# Side-chain edits in a minibinder against an LpdD-like protein

The target is an LpdD-like chaperone-like domain-containing protein from Bacillota.

Target sequence: MDERIKLTQGTGKTALNYEITPVGKDILILLTGGDAHIGCTAIGDDGRLSSYTPQSHKDDALAIPLAKKVSQNLHCVCTVVAGFHLDDITREEIAEVVANAEQGMTQVLEAIEKN

Starting binder sequence: SPEDRAFLDAFFAFFSYSVEQAERGQDDVAEVAESFDWAKFGQGSPEFAEELKREFTALVKRMLQ

All structures and outcomes here are computed predictions, plausible but untested by experiment.

## The middle of binder helix 1, and binder Arg62

Trial 1 applies Phe11Ala, Phe12Leu and Glu23Arg to the starting design, which is the reference until a variant outranks it. Phe11 rests on target Ala61, Phe12 lies against target His57 and Lys58, and Glu23 grazes target Leu49 to Ser51. Basically, these edits push predicted binding downward. The variant cannot be placed reliably on the target, so the loss of aromatic surface is only a possible cause.

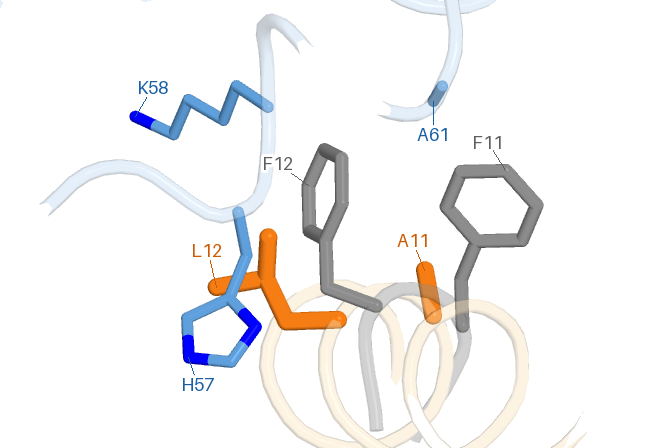
Phe11Ala and Phe12Leu laid onto the starting pose near target His57, Lys58 and Ala61, with old side chains gray, new ones orange and target residues blue. Throughout, dashed lines are the polar contacts of just the one model drawn; the description keeps to bonds found in a majority of the models.

Trial 2 combines Phe12His with Ser16Ala, replacing the ring beside target His57 and Lys58 and a serine that hydrogen-bonds to target His57 and Asp60. The variant is annotated as affinity-lowering in the prediction. Its placement is uncertain, though alanine lacks the hydroxyl those hydrogen bonds require.

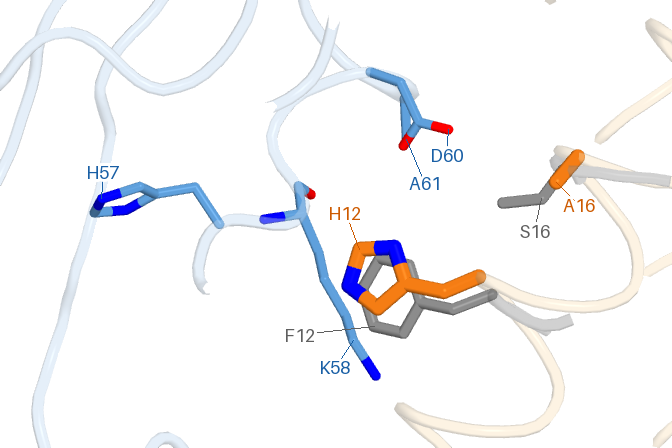
Phe12His and Ser16Ala beside target His57, Lys58, Asp60 and Ala61.

Trial 3 pairs Phe12Val, at the same site, with Arg62Ala. Arg62 forms a salt bridge with target Glu102 and a backbone hydrogen bond to target Lys69. Should these edits be adopted, the target is expected to be held more weakly. No dependable pose shows which of the shortened side chains matters.

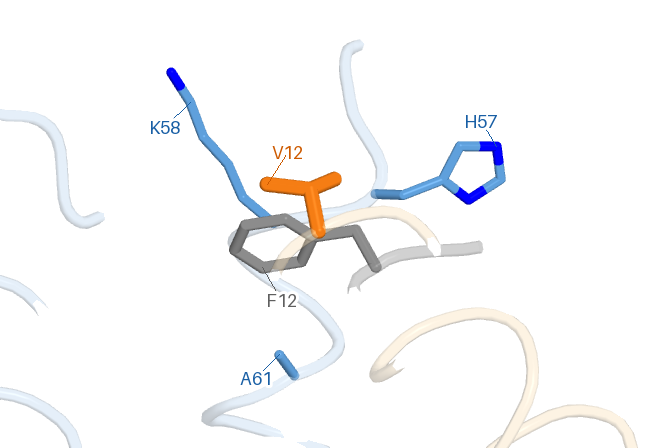
Phe12Val beside target His57, Lys58 and Ala61.

Trial 4 makes Glu23Ala and Arg62Ser, changing the light contact near target Ser50 and the partner of target Glu102. On this prediction, the pair would leave binding about the same, so the starting design remains the reference. The pose is again unresolved, but the result suggests that this design depends little on the salt bridge.

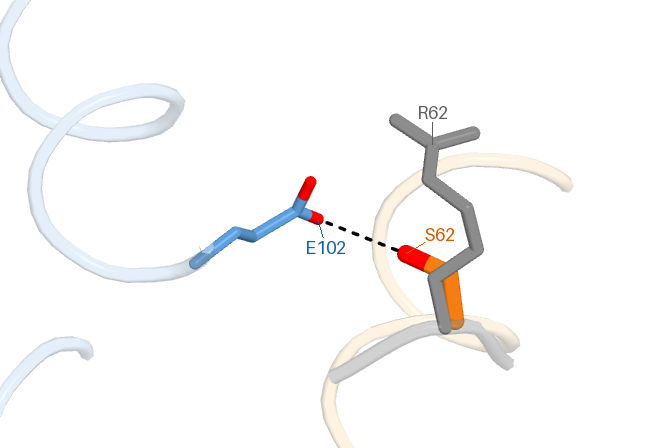
Arg62Ser beside target Glu102.

## The end of binder helix 4 and target Pro65

Trial 5 introduces Leu8Glu, Met63Leu and Leu64Phe. Leu8 touches target Ile94, Met63 covers target Ala61 and Pro65, and the Leu64 backbone hydrogen-bonds to target Lys68. The variant is predicted to bind the target far better, and it becomes the reference.

The binder settles into a shifted position, with Glu8 against target Ile89, Leu63 among target Pro65, Val98 and Ala101, and Phe64 across target Ile64, Pro65 and Lys68. Binder Phe11 moves from target Ala61 to Ile94 and Val98, while binder Asp4 loses its salt bridge with target Arg91 and meets target Thr90. A better fit to the nonpolar faces of the target helices probably explains the gain, though no single edit can be credited.

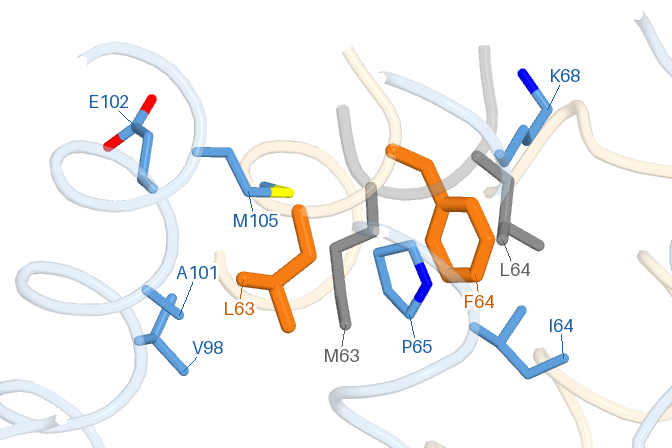
Met63Leu and Leu64Phe near target Ile64, Pro65, Lys68, Val98 and Ala101.

Trial 6 tests Phe12His and Phe64Leu. Phe12 now leans on target Asp59, and Phe64 spans target Ile64, Pro65 and Lys68. Basically, the pair pushes modelled binding downward. His12 only skims target Lys58 and Asp59, Leu64 retains just target Pro65, and binder Val19, Glu23 and Asp27 also lose contacts. Thinner packing at both sites may be responsible.

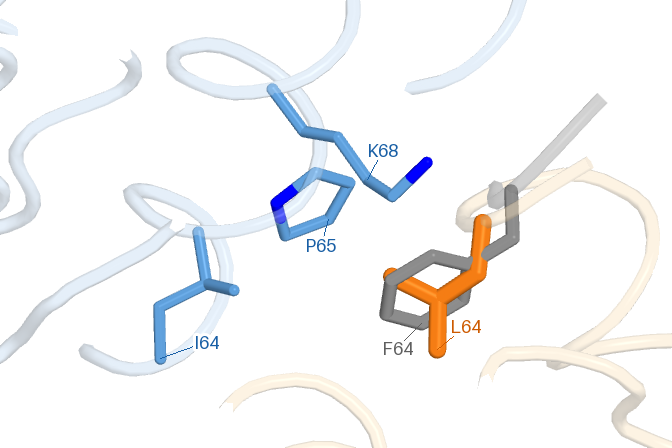
Phe64Leu beside target Ile64, Pro65 and Lys68.

Trial 7 replaces the same ring through Phe64Leu, this time with Phe56Ile, at a position that makes no lasting contact with the target. This variant is annotated as affinity-enhancing in the prediction, and both edits enter the reference. Leu64 merely brushes target Pro65, but binder Phe7 and Glu8 gain target Ile94, and binder Leu59 gains target Ala95. Ile56 may act indirectly by adjusting how the binder's helices sit, although it is not tested alone.

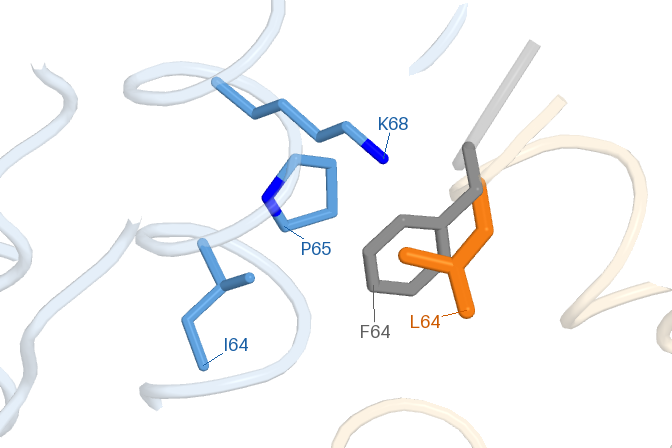
Phe64Leu in trial 7, with target Ile64, Pro65 and Lys68.

## Binder helix 1 along the target loops

Trial 8 makes Asp4Thr and Val19Leu. Asp4 touches target Thr90 and hydrogen-bonds to the backbone of target Arg91, close to the like charge of target Glu92, while Val19 meets target Ile64. Should the pair be adopted, the target is predicted to be held about equally tightly, so the reference stays. Thr4 hardly reaches target Ile89 and Thr90, and Leu19 keeps the valine's partner. Relief from charge repulsion may offset the lost hydrogen bond.

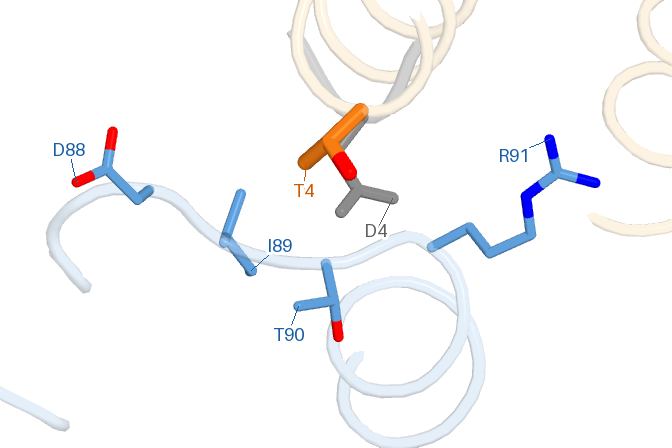
Asp4Thr beside target Asp88, Ile89, Thr90 and Arg91.

Trial 9 combines Phe15Lys and Arg62Asn. Phe15 nestles among target Asp60, Ala61, Ile64 and Pro65, and Arg62 lies along target Ala99 while pairing with target Glu102. On this prediction, the edits would make binding much weaker. Lys15 hydrogen-bonds to the backbone of target Lys58 but packs against only target Ala61, and Asn62 makes glancing contacts with no salt bridge. A flexible, charged chain is probably a poor substitute for a ring in this mostly nonpolar patch, though both edits may contribute.

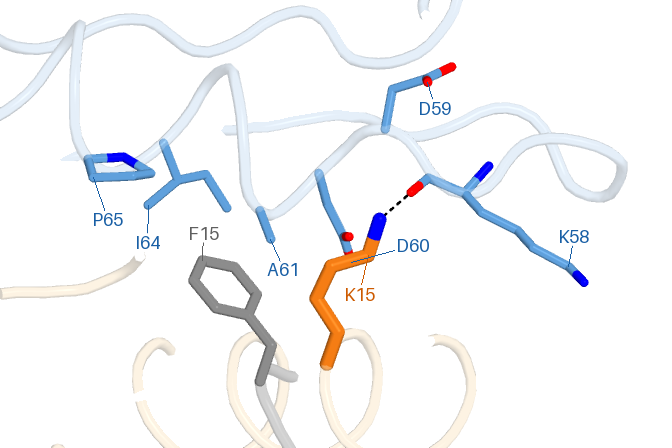
Phe15Lys among target Lys58, Asp60, Ala61, Ile64 and Pro65.

Trial 10 tests Glu8Leu and Ala13Glu. Glu8 lies against target Ile89 and Ile94 and forms a salt bridge with target Lys58, whereas Ala13 has no stable target partner. The variant binds the target worse in the model. Leu8 keeps the isoleucine contacts but loses the lysine, and Glu13 stays out of the interface. Glutamate may suit position 8 because its carbon stem can pack while its tip pairs with a positive charge.

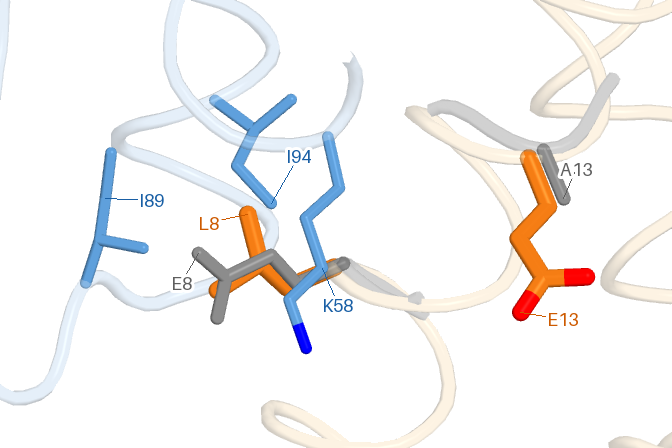
Glu8Leu and Ala13Glu, with target Lys58, Ile89 and Ile94.

## The target helix bearing Arg91, Ile94 and Val98

Trial 11 introduces Phe7Tyr and Leu63Val. Phe7 rests on target Arg91 and Ile94, and Leu63 on target Pro65 and Val98. Basically, these edits push computed binding downward. Both new residues keep the same partners, and binder Asp9 even gains a salt bridge with target Lys58, so the contacts do not explain the decline.

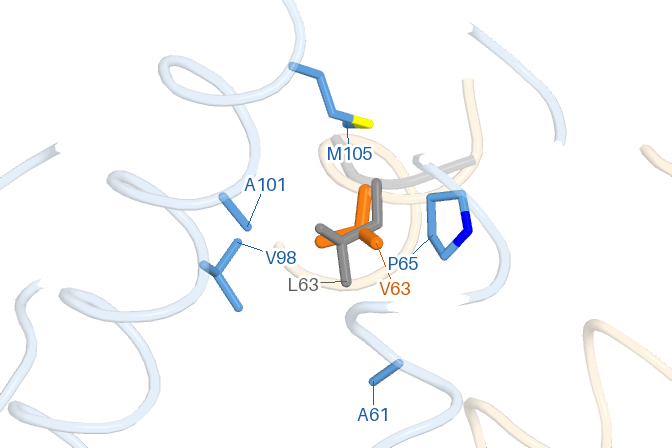
Leu63Val among target Ala61, Pro65, Val98, Ala101 and Met105.

Trial 12 makes Glu8Trp, Glu55Tyr and Arg62Asn, replacing residues that form salt bridges with target Lys58, Arg91 and Glu102, respectively. The prediction marks this variant as strongly affinity-lowering. Trp8 still meets target Ile89 and Ile94, Tyr55 grazes target Arg91 and Ala95, and Asn62 touches target Glu102. The charge pairs are gone, however, and binder Phe11 leaves target Ile94. These losses probably add up.

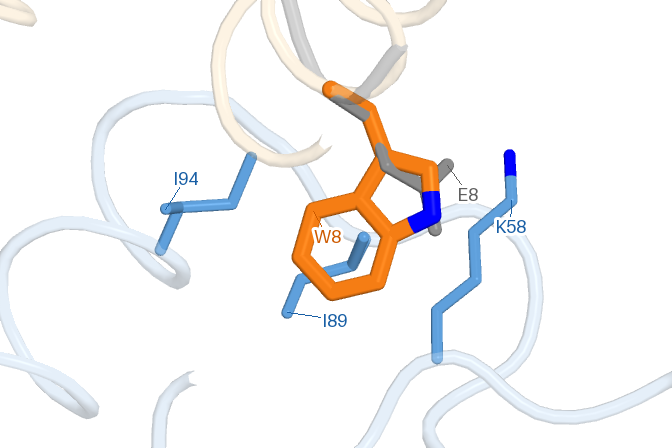
Glu8Trp beside target Lys58, Ile89 and Ile94.

Trial 13 combines Arg5Met, Phe7Trp and Leu59Val. Arg5 brushes target Asp88, Phe7 sits on target Arg91 and Ile94, and Leu59 covers target Ala95 and Val98. Should this set be adopted, the target is expected to be held far more weakly. Met5 has no lasting contact, Trp7 keeps the ring's partners, and Val59 reaches only target Val98. Binder Asp4 loses its hold on target Thr90 and Arg91, and binder Glu8 leaves target Ile89, perhaps because the larger ring displaces this end of helix 1.

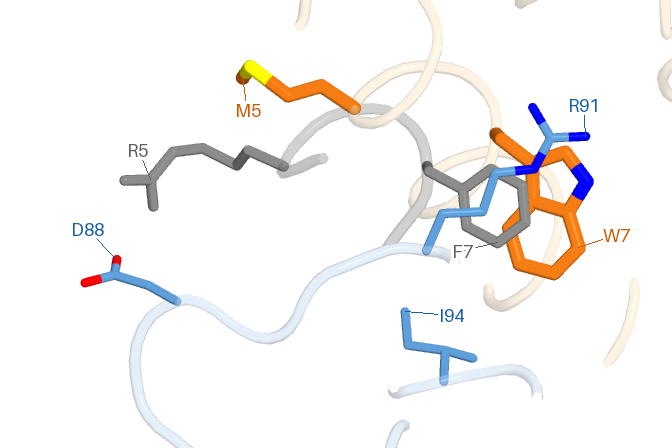
Phe7Trp and Arg5Met beside target Asp88, Arg91 and Ile94.

Trial 14 tests Glu8Leu, Gly44Asp and Leu63Met. Glu8 pairs with target Lys58, Gly44 lies in a binder loop without a stable target contact, and Leu63 touches target Pro65 and Val98. On this prediction, the edits would make binding much weaker. Met63 adds target Leu62 and Ala101, so touching more residues does not guarantee a gain. Leu8 again forfeits the salt bridge, and Asp44, still outside the interface, might strain a loop that relies on glycine's flexibility.

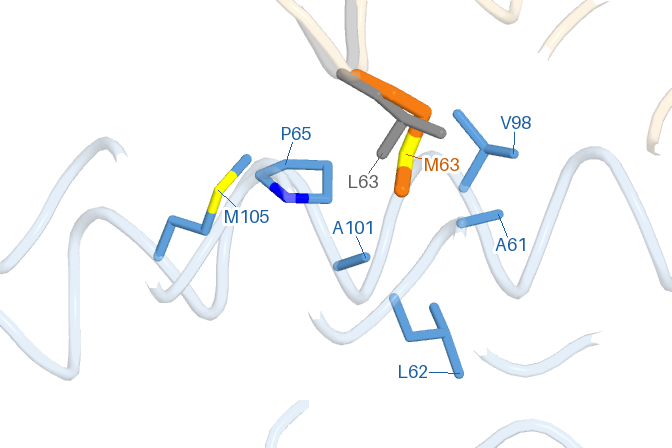
Leu63Met among target Leu62, Pro65, Val98 and Ala101.

Trial 15 pairs Arg5Asn with Glu51Gln. Arg5 lightly touches target Asp88, and Glu51 forms a salt bridge with target Arg91. The variant is predicted to bind the target about as well, and it is not carried forward. Asn5 has no steady partner, and Gln51 only skims the arginine. This bridge may be dispensable because binder Glu55 also pairs with target Arg91.

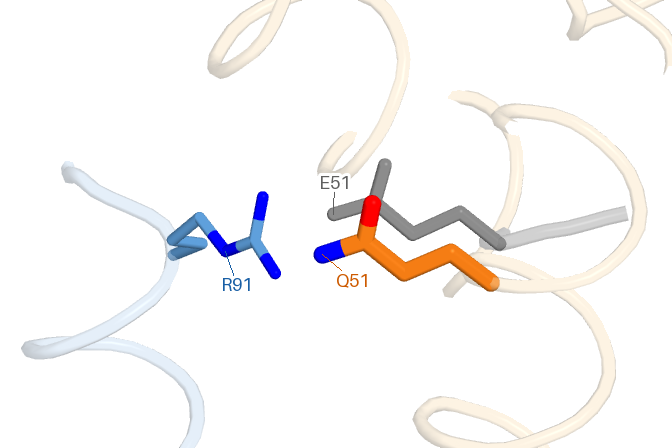
Glu51Gln beside target Arg91.

Trial 16 introduces Phe7Trp and Glu8Trp. Both old residues touch target Ile94, with Phe7 also meeting target Arg91 and Glu8 meeting target Lys58 and Ile89. Basically, the pair pushes predicted binding sharply downward. The tryptophans keep these partners except the lysine, but binder Phe11 loses target Ile94. Binder Asp4 trades its contacts with target Thr90 and the Arg91 backbone for a salt bridge to that arginine. Adjacent bulky rings plausibly disturb their neighbors' fit.

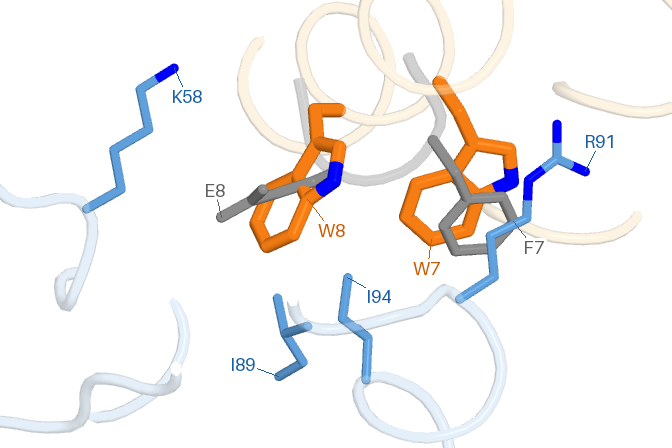
Phe7Trp and Glu8Trp near target Lys58, Ile89, Arg91 and Ile94.

## Binder position 12 and the surface around target Lys58

Trial 17 makes Phe7Asp, Phe12Gln and Val19Phe. Phe7 contacts target Arg91 and Ile94, Phe12 now rests on target Lys58 and Ala61, and Val19 touches target Ile64. The variant is annotated as affinity-preserving in the prediction, leaving the reference unchanged. Asp7 forms a salt bridge with target Arg91 as binder Glu55 loses its own, Gln12 keeps target Lys58, and Phe19 extends to target Leu49. The new contacts may balance the reduced packing on target Ile94.

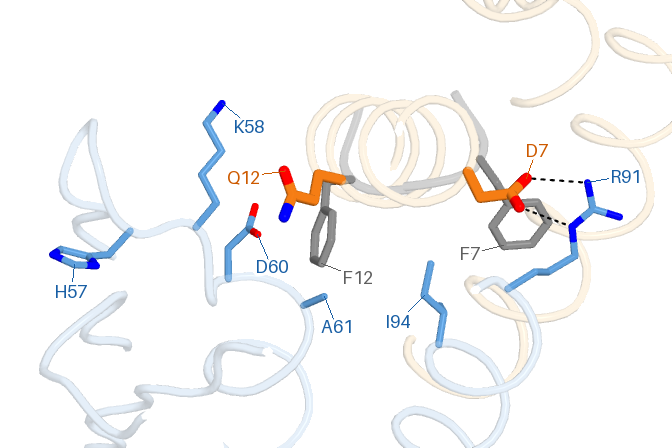
Phe7Asp and Phe12Gln near target Lys58, Ala61, Arg91 and Ile94.

Trial 18 edits the same two rings through Phe7Asp and Phe12Met, and adds Phe15Asp in the patch formed by target Asp60, Ala61, Ile64 and Pro65. Should these be adopted, the target is predicted to be held far more weakly. No trustworthy pose emerges. Since Phe7Asp is tolerated in trial 17, suspicion falls mainly on Asp15, which would remove the ring and bring a like charge near target Asp60.

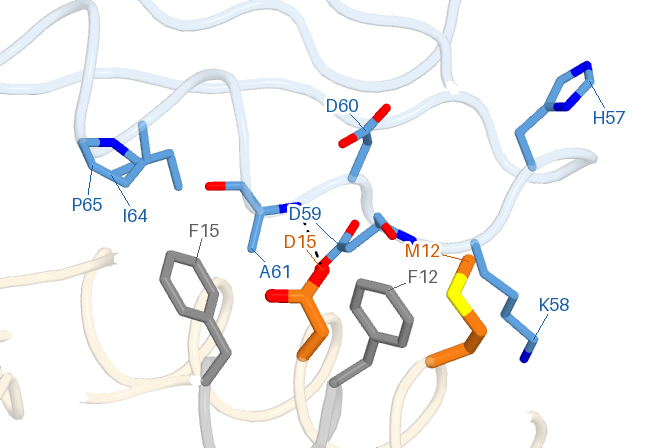
Phe15Asp and Phe12Met near target Lys58, Asp60, Ala61, Ile64 and Pro65.

Trial 19 combines Phe12His and Leu64Ile. Phe12 lies against target Lys58 and Ala61, and Leu64 just reaches target Pro65. On this prediction, the pair would make binding stronger, and it enters the reference. His12 rests on target Lys58 and hydrogen-bonds to its backbone, while binder Ile64 sits more fully on target Pro65. Either could help. Phe12His also appears in the lower-ranked variants of trials 2 and 6, so any benefit probably depends on the pose and accompanying edits.

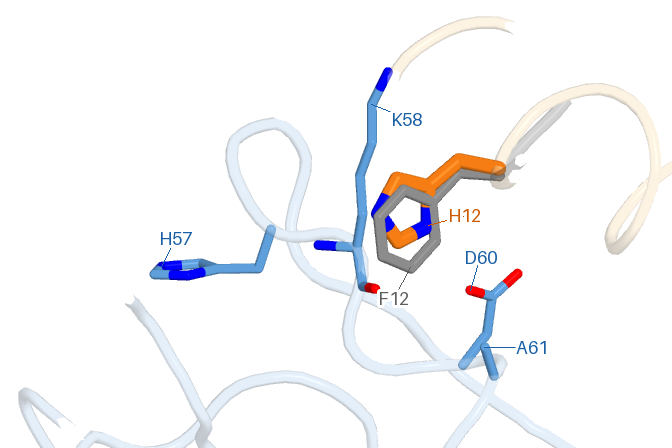
Phe12His beside target His57, Lys58, Asp60 and Ala61.

## The whole interface

The best design overall carries Leu8Glu, Phe12His, Phe56Ile, Met63Leu and Leu64Ile. It is predicted to bind far better than the start, with a confidently modelled interface.

Final binder sequence: SPEDRAFEDAFHAFFSYSVEQAERGQDDVAEVAESFDWAKFGQGSPEFAEELKREITALVKRLIQ

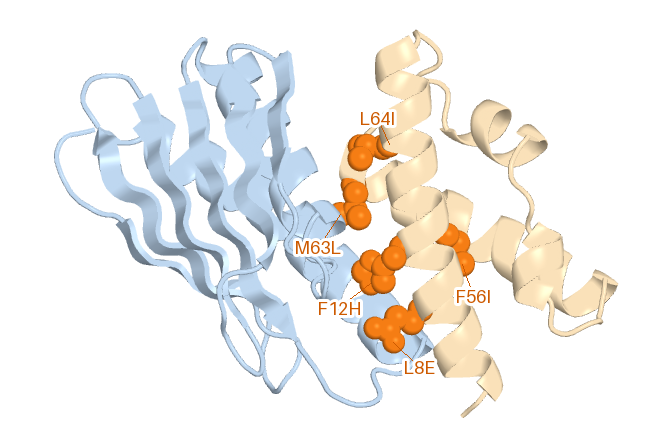
The final complex, with the target pale blue, the binder pale orange and side chains that differ from the start as orange spheres.

The predictions favor a nonpolar center built from binder helices 1 and 4. Phe15 covers target Ala61, Ile64 and Pro65, Phe7 and Phe11 meet target Ile94, and leucines at positions 59 and 63 flank target Val98. Around this center they favor polar residues: Ser16 bonding to target Asp60, His12 to the backbone of target Lys58, and Arg62 pairing with target Glu102. Glutamate is preferred at binder position 8, although its salt bridge is absent from the final model. Isoleucine suits binder positions 56 and 64 in this combination, while positions 4, 19 and 51 appear more forgiving.

The predictions argue against a charge at binder position 15, tryptophan at 7 or 8, valine at 59 or 63, and removing several salt bridges together. Because every trial changes more than one residue, each of these preferences is an inference from combinations.